# Nanobody variants against a Phenylobacterium cupin domain-containing protein

Target, a cupin domain-containing protein from Phenylobacterium: MAHLAVKNVSTLNLASLAQELSGAWGRSVLGDVGGVKLKLFRTDGQGLDPEVHEDWAEALLMVEGDLTLVLDGEDVRLSAGDLQLIPAGCVHAIRPGAKAAFLLFDPEP

Starting nanobody, numbered sequentially along the chain: QVQLVESGGGLVQAGGTLKLSCAASGSISSFSTLAWYRQAPGKQRELVASIIGRGTLYYADSVKGRFTISKDNAENTLYLRMNSLKPEDTAVYYCKAKPSSSMGRDGYWGQGTQVTVSS

Predicted structure:
């Protein structure tokens, strides 16, 4: 079955859009697919202190650069093209020093 | 707006104990992150301890085993009990409260309380 054409949406280049964001955790909500928000982020050295989301999972798709994600105390090195699931209840952080952009998928508006 | 006011800082000899308090102007049960940070002169602000989610505790390696974070929802107060203090713990200590939110959102900060540990 052919899918119905999506009404007039622009093709987005994530790397180009990321360059328009502040390196200080610039963020842009690009869309919503079935309740999952598509959020573009950029960081230029700032990390993320430990946090957890008890009620929802996230997915993180690397667009540019590299970063180290800490999942329940374990370092995971991510680079452009990598996709990382962060389960609900999983304590996670991002080590400082990264120059990176990524797309985050979660239900938080 | 939520206001956060720290208290309990001061001068203490090495090996001593202090208990910091952070009084919130509103309910703290609505925040997914309650944390203590510190900043020593010439250094970047660093996370000391946090209570996240449904009560997961996190401690910086440098304070693990010596500091205890706790909260009292009825009193809308966050605490940091600091035992076995070292001169390296000298810093301004800040309270932070952040609602449940996607990464990249900020939270509310207190003005800080000075802790000075003498040899």
């Amino acid at each position: 079955m052919a899918h119905l054409a999506v009404k007039n949406v622009s093709t987005l280049n994530l790397a180009s859009l990321a360059q328009e964001l502040s390196g200080a955790w610039g963020r842009s909500v690009l869309g919503d697919v079935g309740g999952v928000k598509l959020k573009l982020f950029r960081t230029d050295g700032q990390g993320l202190d430990p946090e957890v989301h008890e009620d929802w999972a996230e997915a993180l798709l690397m667009v540019e650069g590299d970063l180290t994600l800490v999942l329940d105390g374990e370092d995971v090195r991510l680079s452009a093209g990598d996709l990382q699931l962060i389960p609900a209840g999983c304590v996670h952080a991002i080590r400082p020093g990264a120059k990176a952009a990524f797309l985050l998928f979660d239900p938080e508006p | 707006q939520v206001q956060l006011v720290e208290s309990g800082g001061g001068l203490v000899q090495a090996g001593g104990t202090l208990k910091l308090s952070c009084a919130a102007s509103g309910s703290i049960s609505s925040f997914s992150t309650l944390a203590w940070y510190r900043q020593a002169p010439g250094k970047q602000r660093e996370l000391v301890a946090s209570i996240i989610g449904r009560g997961t505790l996190y401690y910086a390696d440098s304070v693990k085993g010596r500091f205890t974070i706790s909260k009292d929802n009825a009193e809308n107060t966050l605490y940091l009990r600091m035992n076995s203090l070292k001169p390296e713990d000298t810093a301004v200590y800040y309270c932070k409260a952040k609602p449940s939110s996607s990464m990249g959102r900020d939270g509310y900060w207190g003005q800080g309380t000075q802790v000075t540990v003498s040899s």

All structures here are computer models, and their effects on binding are predicted rather than measured.

## 1. Y58R

Y58R is predicted to impair binding. The binder's CDR2 Tyr58 rests against target Pro50, whereas arginine finds no stable partner. Binder framework residues Tyr37 and Leu47 also stop packing against target Asp49. New hydrogen bonds to the target backbone apparently cannot replace this packing, so the starting design remains the incumbent.

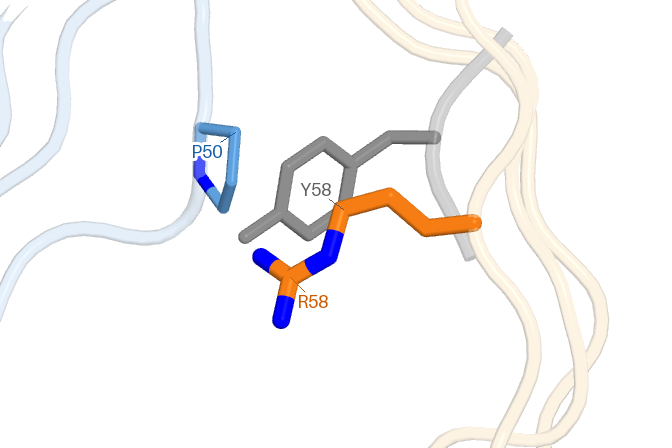
Y58R beside target Pro50, with the old side chain gray, the new one orange and target residues blue. These views use one predicted model apiece and draw its polar contacts as dashes; some don't hold up in repeat predictions, and the text doesn't count them.

## 2. M103H+R105K

Together, these CDR3 changes leave predicted binding about the same. Binder Met103 fills a hydrophobic pocket of target Phe41, Leu48, Phe102 and Leu104; histidine keeps only Phe41. Binder Lys105 reaches target Trp25 and Gln46, where arginine had no steady contact, perhaps offsetting the loss. Neither change is kept.

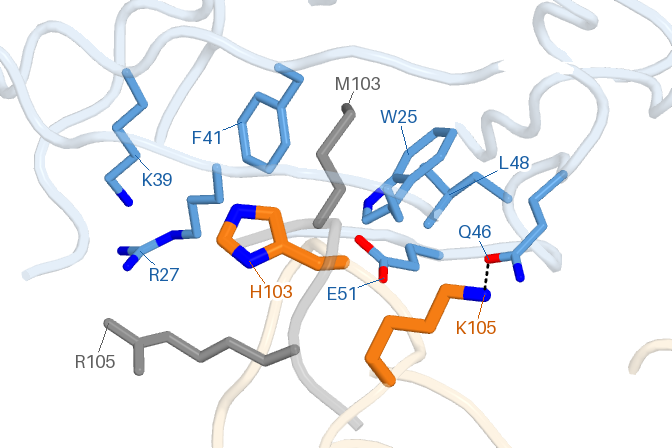
M103H+R105K with target residues including Trp25, Phe41, Gln46 and Leu48.

## 3. Y58S+S101G

This pair is predicted to impair binding severely. In the incumbent, Tyr58 covers target Pro50 and CDR3 Ser101 grazes target His53 and Glu108. The variant cannot be placed reliably on the target, so its contacts offer no explanation.

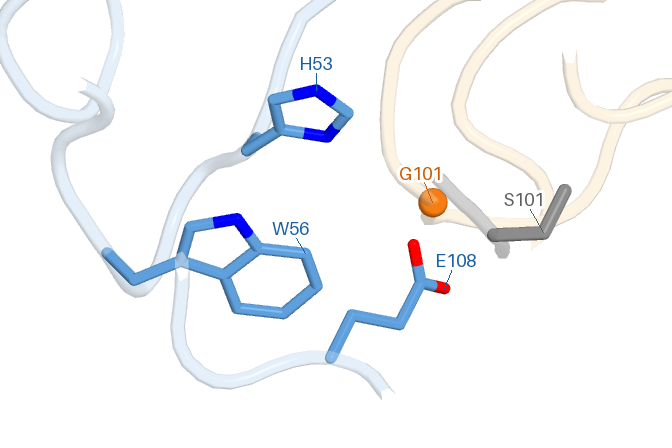
S101G with target His53, Trp56 and Glu108.

## 4. M103F

Predicted binding is essentially unchanged by M103F. The ring keeps methionine's pocket contacts and adds target Trp25, Glu58, Leu60, His92 and Ile94. Binder Ser102, however, loses its hydrogen bond to target Asp106, which may cancel the benefit of fuller packing. The incumbent stays.

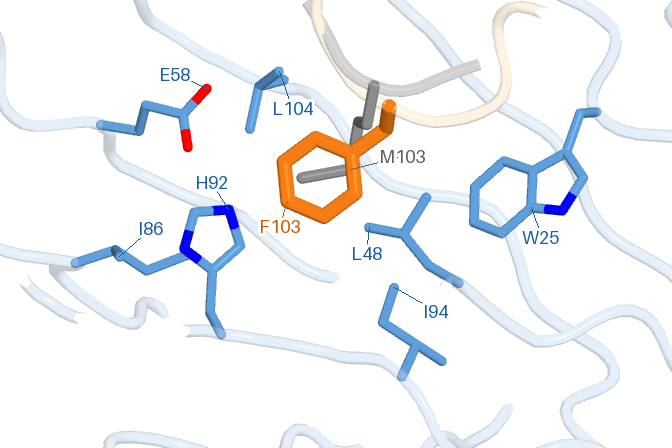
M103F among target residues including Trp25, Leu48, His92 and Ile94.

## 5. S101G

Alone, S101G makes no appreciable difference to predicted binding and is not retained. Serine and glycine both merely brush target Glu108, although binder Ser102 loses its backbone hydrogen bond to that residue. This tolerance points to Y58S as the likelier problem in variant 3.

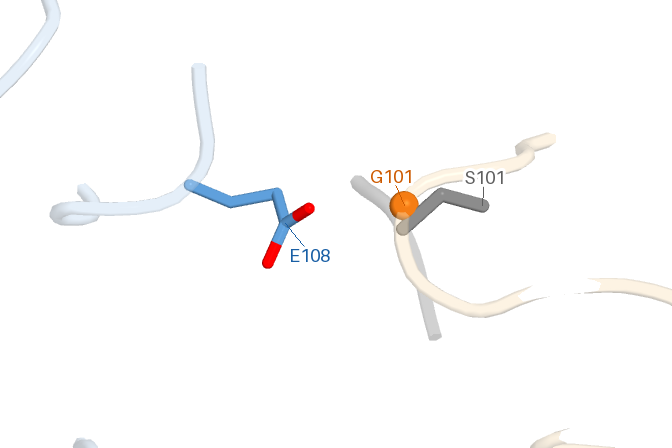
S101G beside target Glu108.

## 6. G53S

G53S is predicted to impair binding. The binder's CDR2 Gly53 lies just within reach of target Val52 and Glu54, and with serine the model finds no dependable pose. The loop may need glycine's small size or backbone freedom.

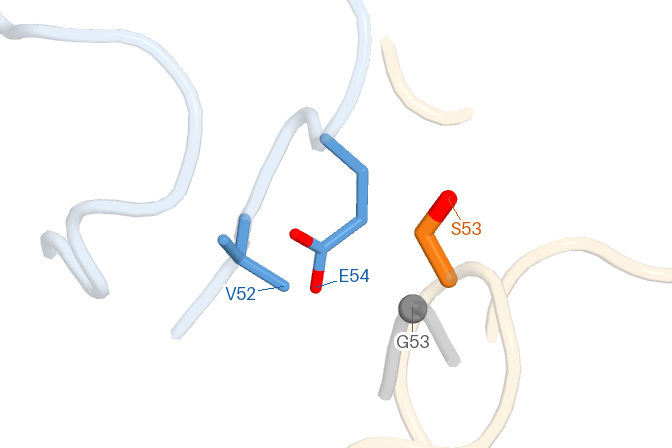
G53S near target Val52 and Glu54.

## 7. S100R

S100R is predicted to improve binding. Binder Ser100 in CDR3 scarcely reaches target Glu108, while the longer arginine lies against target Trp56, plausibly a favorable pairing of cation and aromatic ring. Binder Ser102 gains a hydrogen bond to Trp56 and gives up packing against Glu108. This variant becomes the incumbent.

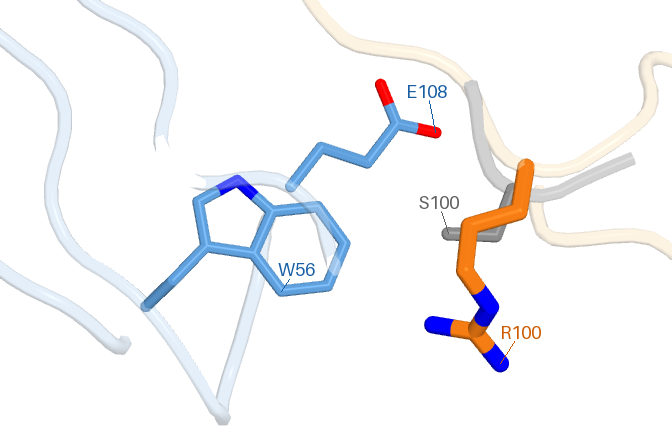
S100R with target Trp56 and Glu108.

## 8. I52F

The CDR2 change I52F is predicted to impair binding. Binder Ile52 nestles against target Pro50, Glu51, Val52 and Val91. Phenylalanine misses Val91, and binder Ser102 loses its bond to target Trp56. A branched side chain seems to fit this surface better than a flat ring.

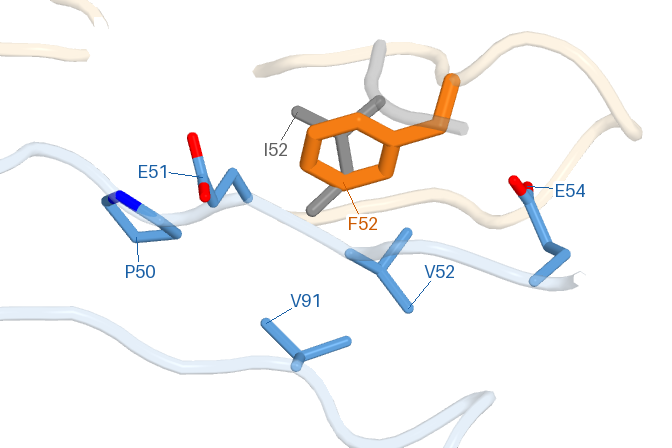
I52F with target Pro50, Glu51, Val52, Glu54 and Val91.

## 9. M103H+R105V

Combined, M103H+R105V is predicted to impair binding. Histidine hydrogen-bonds to target Glu51 and Glu58 but retains only Leu104 from methionine's pocket packing. In this incumbent, Arg105 lies along target Trp25 and Gln46 and bonds to the Gly47 backbone; valine holds none of these. Binder Arg100 and Ser102 also release target Trp56. Either change could be responsible.

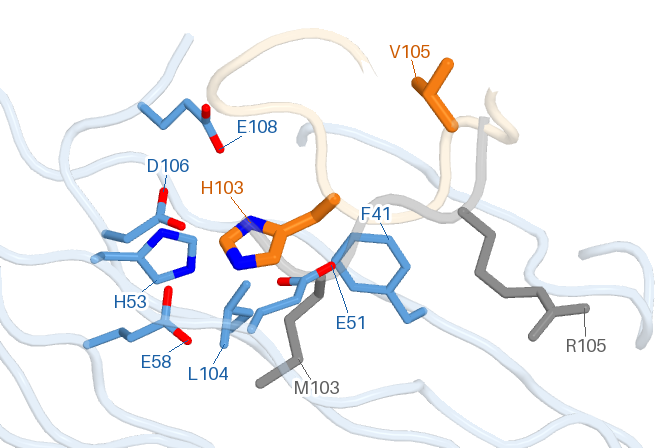
M103H+R105V with target residues including Phe41, Glu51, Glu58 and Leu104.

## 10. R54N

With R54N, the change in CDR2 is predicted to impair binding. Asparagine still packs against and hydrogen-bonds to target Glu54, but loses arginine's salt bridge to Asp55. Although binder Arg100 picks up Asp55, this acidic patch appears to prefer a positive charge at binder position 54.

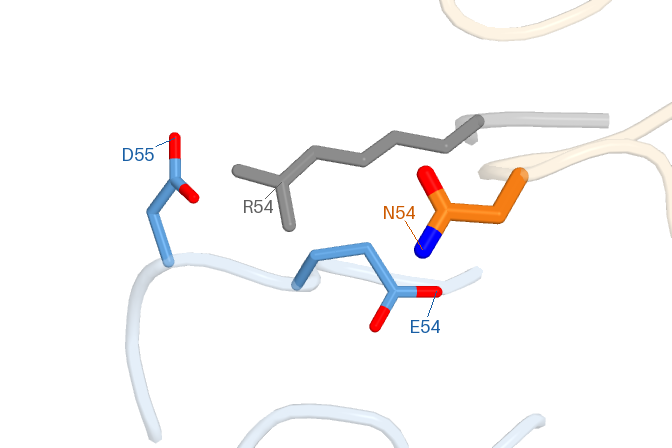
R54N beside target Glu54 and Asp55.

## 11. M103F+G104S

M103F+G104S is predicted to improve binding and becomes the incumbent. Phenylalanine preserves the backbone hydrogen bonds to target Trp25 and Glu51 and extends the packing to Glu58, Leu60, Ile86, Ile94 and Phe102. Binder Ser104, like glycine, makes only glancing contact. Binder Ser101 and Ser102 gain bonds to target Glu108 and His53, respectively. M103F was neutral before Arg100 arrived, so the gain may depend on Ser104, Arg100 or both.

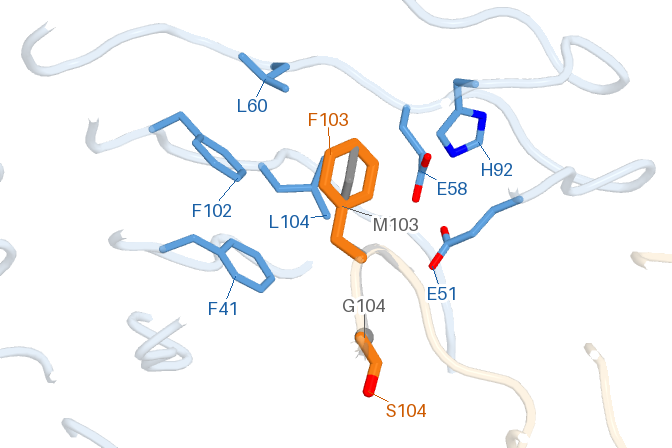
M103F+G104S with target residues including Phe41, Leu60, His92 and Phe102.

## 12. F103W

F103W leaves predicted binding roughly level. Tryptophan fills the same pocket and adds a hydrogen bond to target Glu58, while binder Ser102 trades its bonds to target His53 and Glu58 for one to Glu108. The larger ring seems to fit without a net advantage, and Phe103 stays.

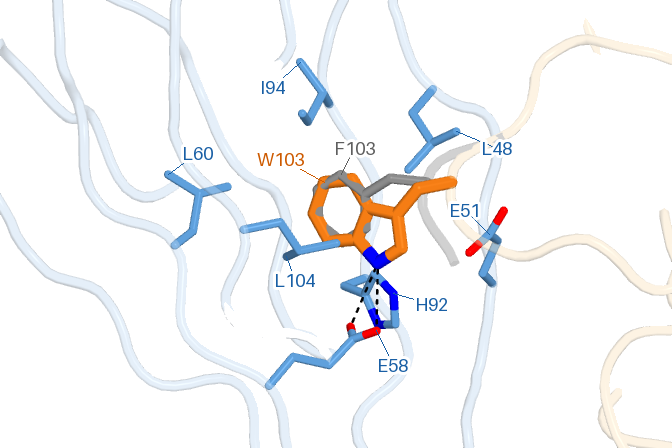
F103W among target residues including Leu48, Glu58, Leu60 and His92.

## 13. R54Y+S102I

This combination is predicted to impair binding sharply. Binder Tyr54 stays against target Glu54 and Asp55, with a hydrogen bond replacing the salt bridge. Binder Ile102 loses serine's bonds to target His53, Glu58 and Glu108, and neighboring Phe103 loses its backbone bonds. Disruption of CDR3 is a plausible cause, though the lost charge may contribute.

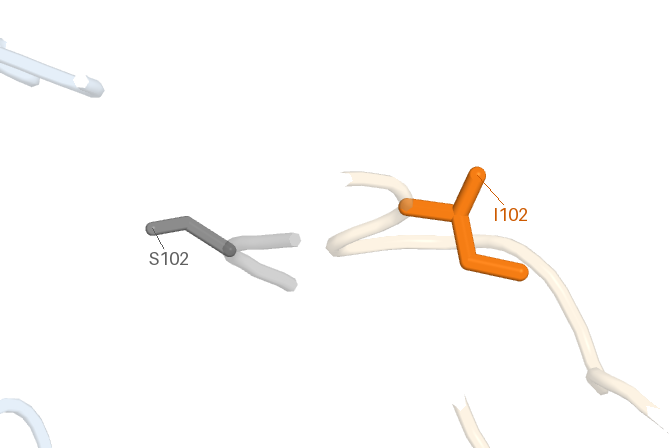
S102I, with the old binder laid onto the new pose and no target residue close enough to draw.

## 14. S101G

On the current incumbent, S101G is predicted to improve binding and is carried forward. Binder Ser101 makes a backbone hydrogen bond to target Glu108, whereas glycine only skims Glu51 and Glu108, so the contacts do not explain the gain. The change was neutral in variant 5; perhaps flexibility helps only the remodelled CDR3.

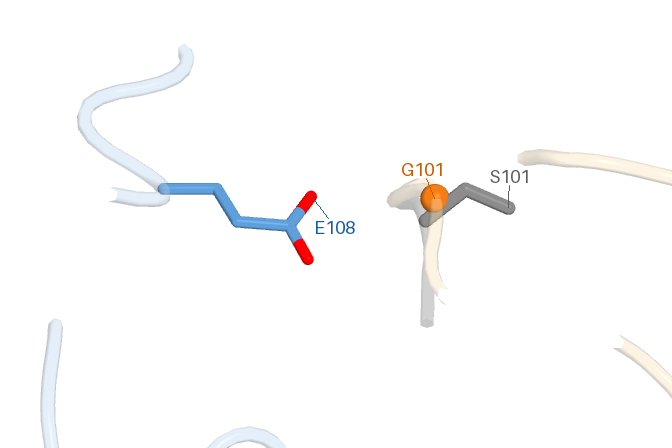
S101G near target Glu108.

## 15. S102K+S104M

These two changes are predicted to impair binding greatly. Binder Lys102 abandons serine's hydrogen bonds and hardly reaches target Glu51. Binder Met104 loses the backbone bond to Glu51 that Ser104 makes in this incumbent, and Phe103 loses its backbone bonds too. Long side chains flanking the ring probably unseat the loop, though their effects are not separated.

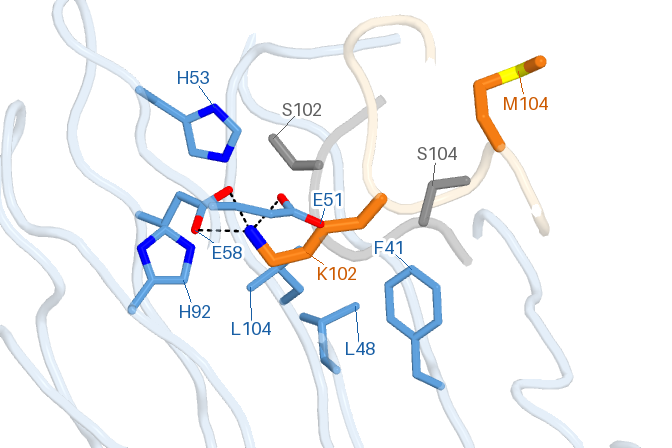
S102K+S104M with target residues including Glu51, His53 and Glu58.

## 16. T56R+F103E

T56R+F103E is predicted to impair binding heavily. In CDR2, Arg56 improves on threonine's faint contacts, packing against target Val52 and Val91 and forming a salt bridge with Glu54. Binder Glu103, however, leaves the pocket to pair with target Arg27 and Lys39, and Ser102 loses its hydrogen bonds. Emptying the hydrophobic pocket likely outweighs the new salt bridges.

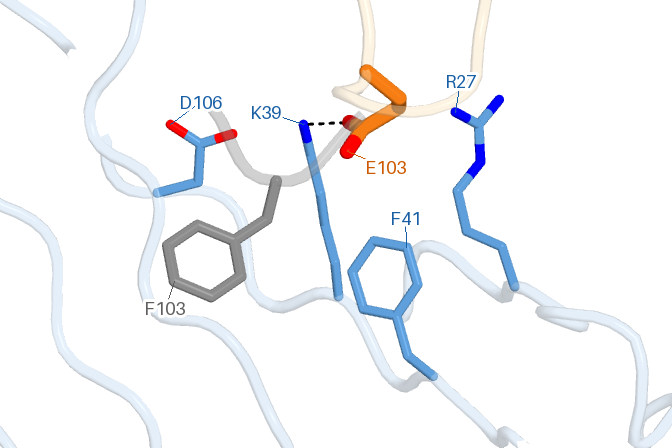
F103E with target Arg27, Lys39, Phe41 and Asp106, the old binder laid onto the new pose.

## 17. S102L

By itself, S102L is predicted to impair binding severely. Leucine leans on target Asp106 in place of serine's bonds to His53, Glu58 and Glu108, and binder Ser104 loses its backbone bond to target Glu51. With variants 13 and 15, this suggests that the site needs a small hydrogen-bonding residue.

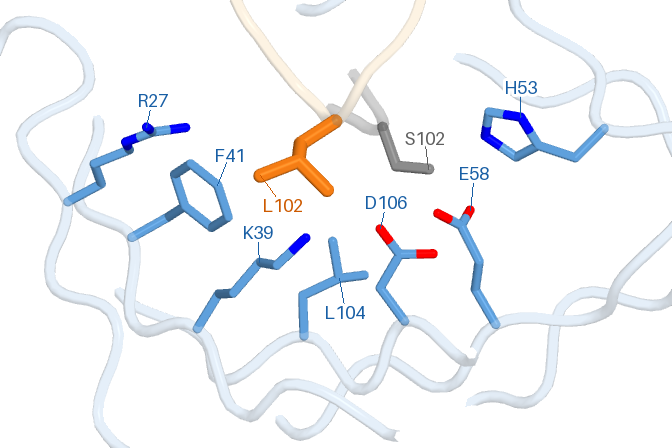
S102L with target residues including His53, Glu58 and Asp106.

## 18. R105T

Shortening binder Arg105 with R105T is predicted to impair binding. Threonine still touches target Trp25 and Gln46, and hydrogen-bonds to Gln46, but loses the bond to the Gly47 backbone. Arginine's reach, and perhaps its charge, seems to matter.

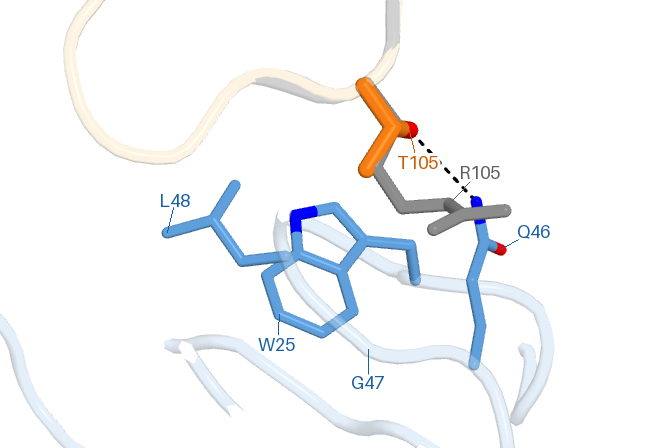
R105T with target Trp25, Gln46, Gly47 and Leu48.

## 19. G53V

G53V is predicted to impair binding drastically. Valine packs against target Val52, which glycine only grazes, but binder Ile52 loses target Val91 and binder Arg54 loses its backbone bond to target Glu54. As with serine, adding a side chain appears to disturb CDR2.

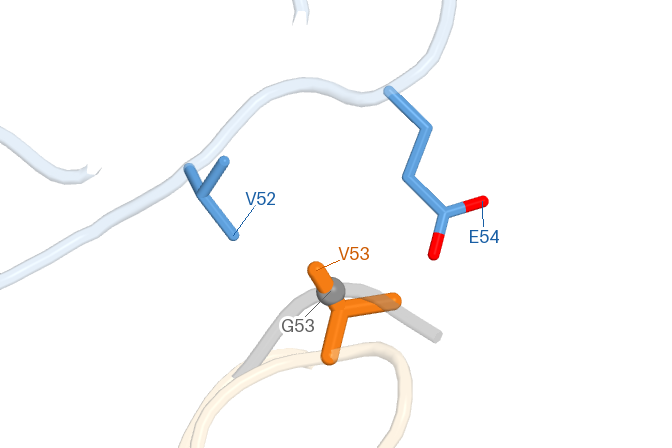
G53V beside target Val52 and Glu54.

## The final design

The best design is variant 14, carrying S100R+S101G+M103F+G104S. Its interface is modelled with confidence, and it is predicted to bind far better than the starting nanobody.

Final sequence: QVQLVESGGGLVQAGGTLKLSCAASGSISSFSTLAWYRQAPGKQRELVASIIGRGTLYYADSVKGRFTISKDNAENTLYLRMNSLKPEDTAVYYCKAKPRGSFSRDGYWGQGTQVTVSS

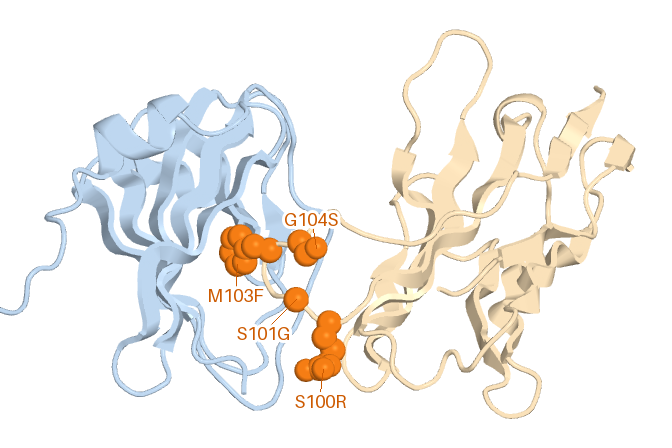
The final complex, with the target pale blue, the binder pale orange and side chains that differ from the start as orange spheres.

## What the predictions favor

In CDR3, the predictions favor a large hydrophobic residue at binder position 103, with phenylalanine or tryptophan filling the pocket around target Phe41, Leu48, Leu60, Ile94, Phe102 and Leu104. Small neighbors suit it: Gly101, Ser104 and especially Ser102, which bonds to target His53, Glu58 and Glu108. Arg105 reaches target Trp25, Gln46 and Gly47. Arg100 helps when introduced, although its contact with target Trp56 is not prominent in the final model.

Along the target's Asp49–Asp55 loop, the models favor binder Tyr58 against Pro50, branched Ile52 against Val52 and Val91, glycine at 53, and positive Arg54 beside Asp55. Binder Tyr37 and Leu47 against target Asp49, and the salt bridge from binder Lys98 to target Glu51, persist but were never varied.

The predictions argue against any side chain at binder position 53, bulk at 102, an acid at 103, a short residue at 105, and loss of the ring at 58 or the charge at 54. New polar contacts are a poor trade when they cost existing packing or unsettle either loop.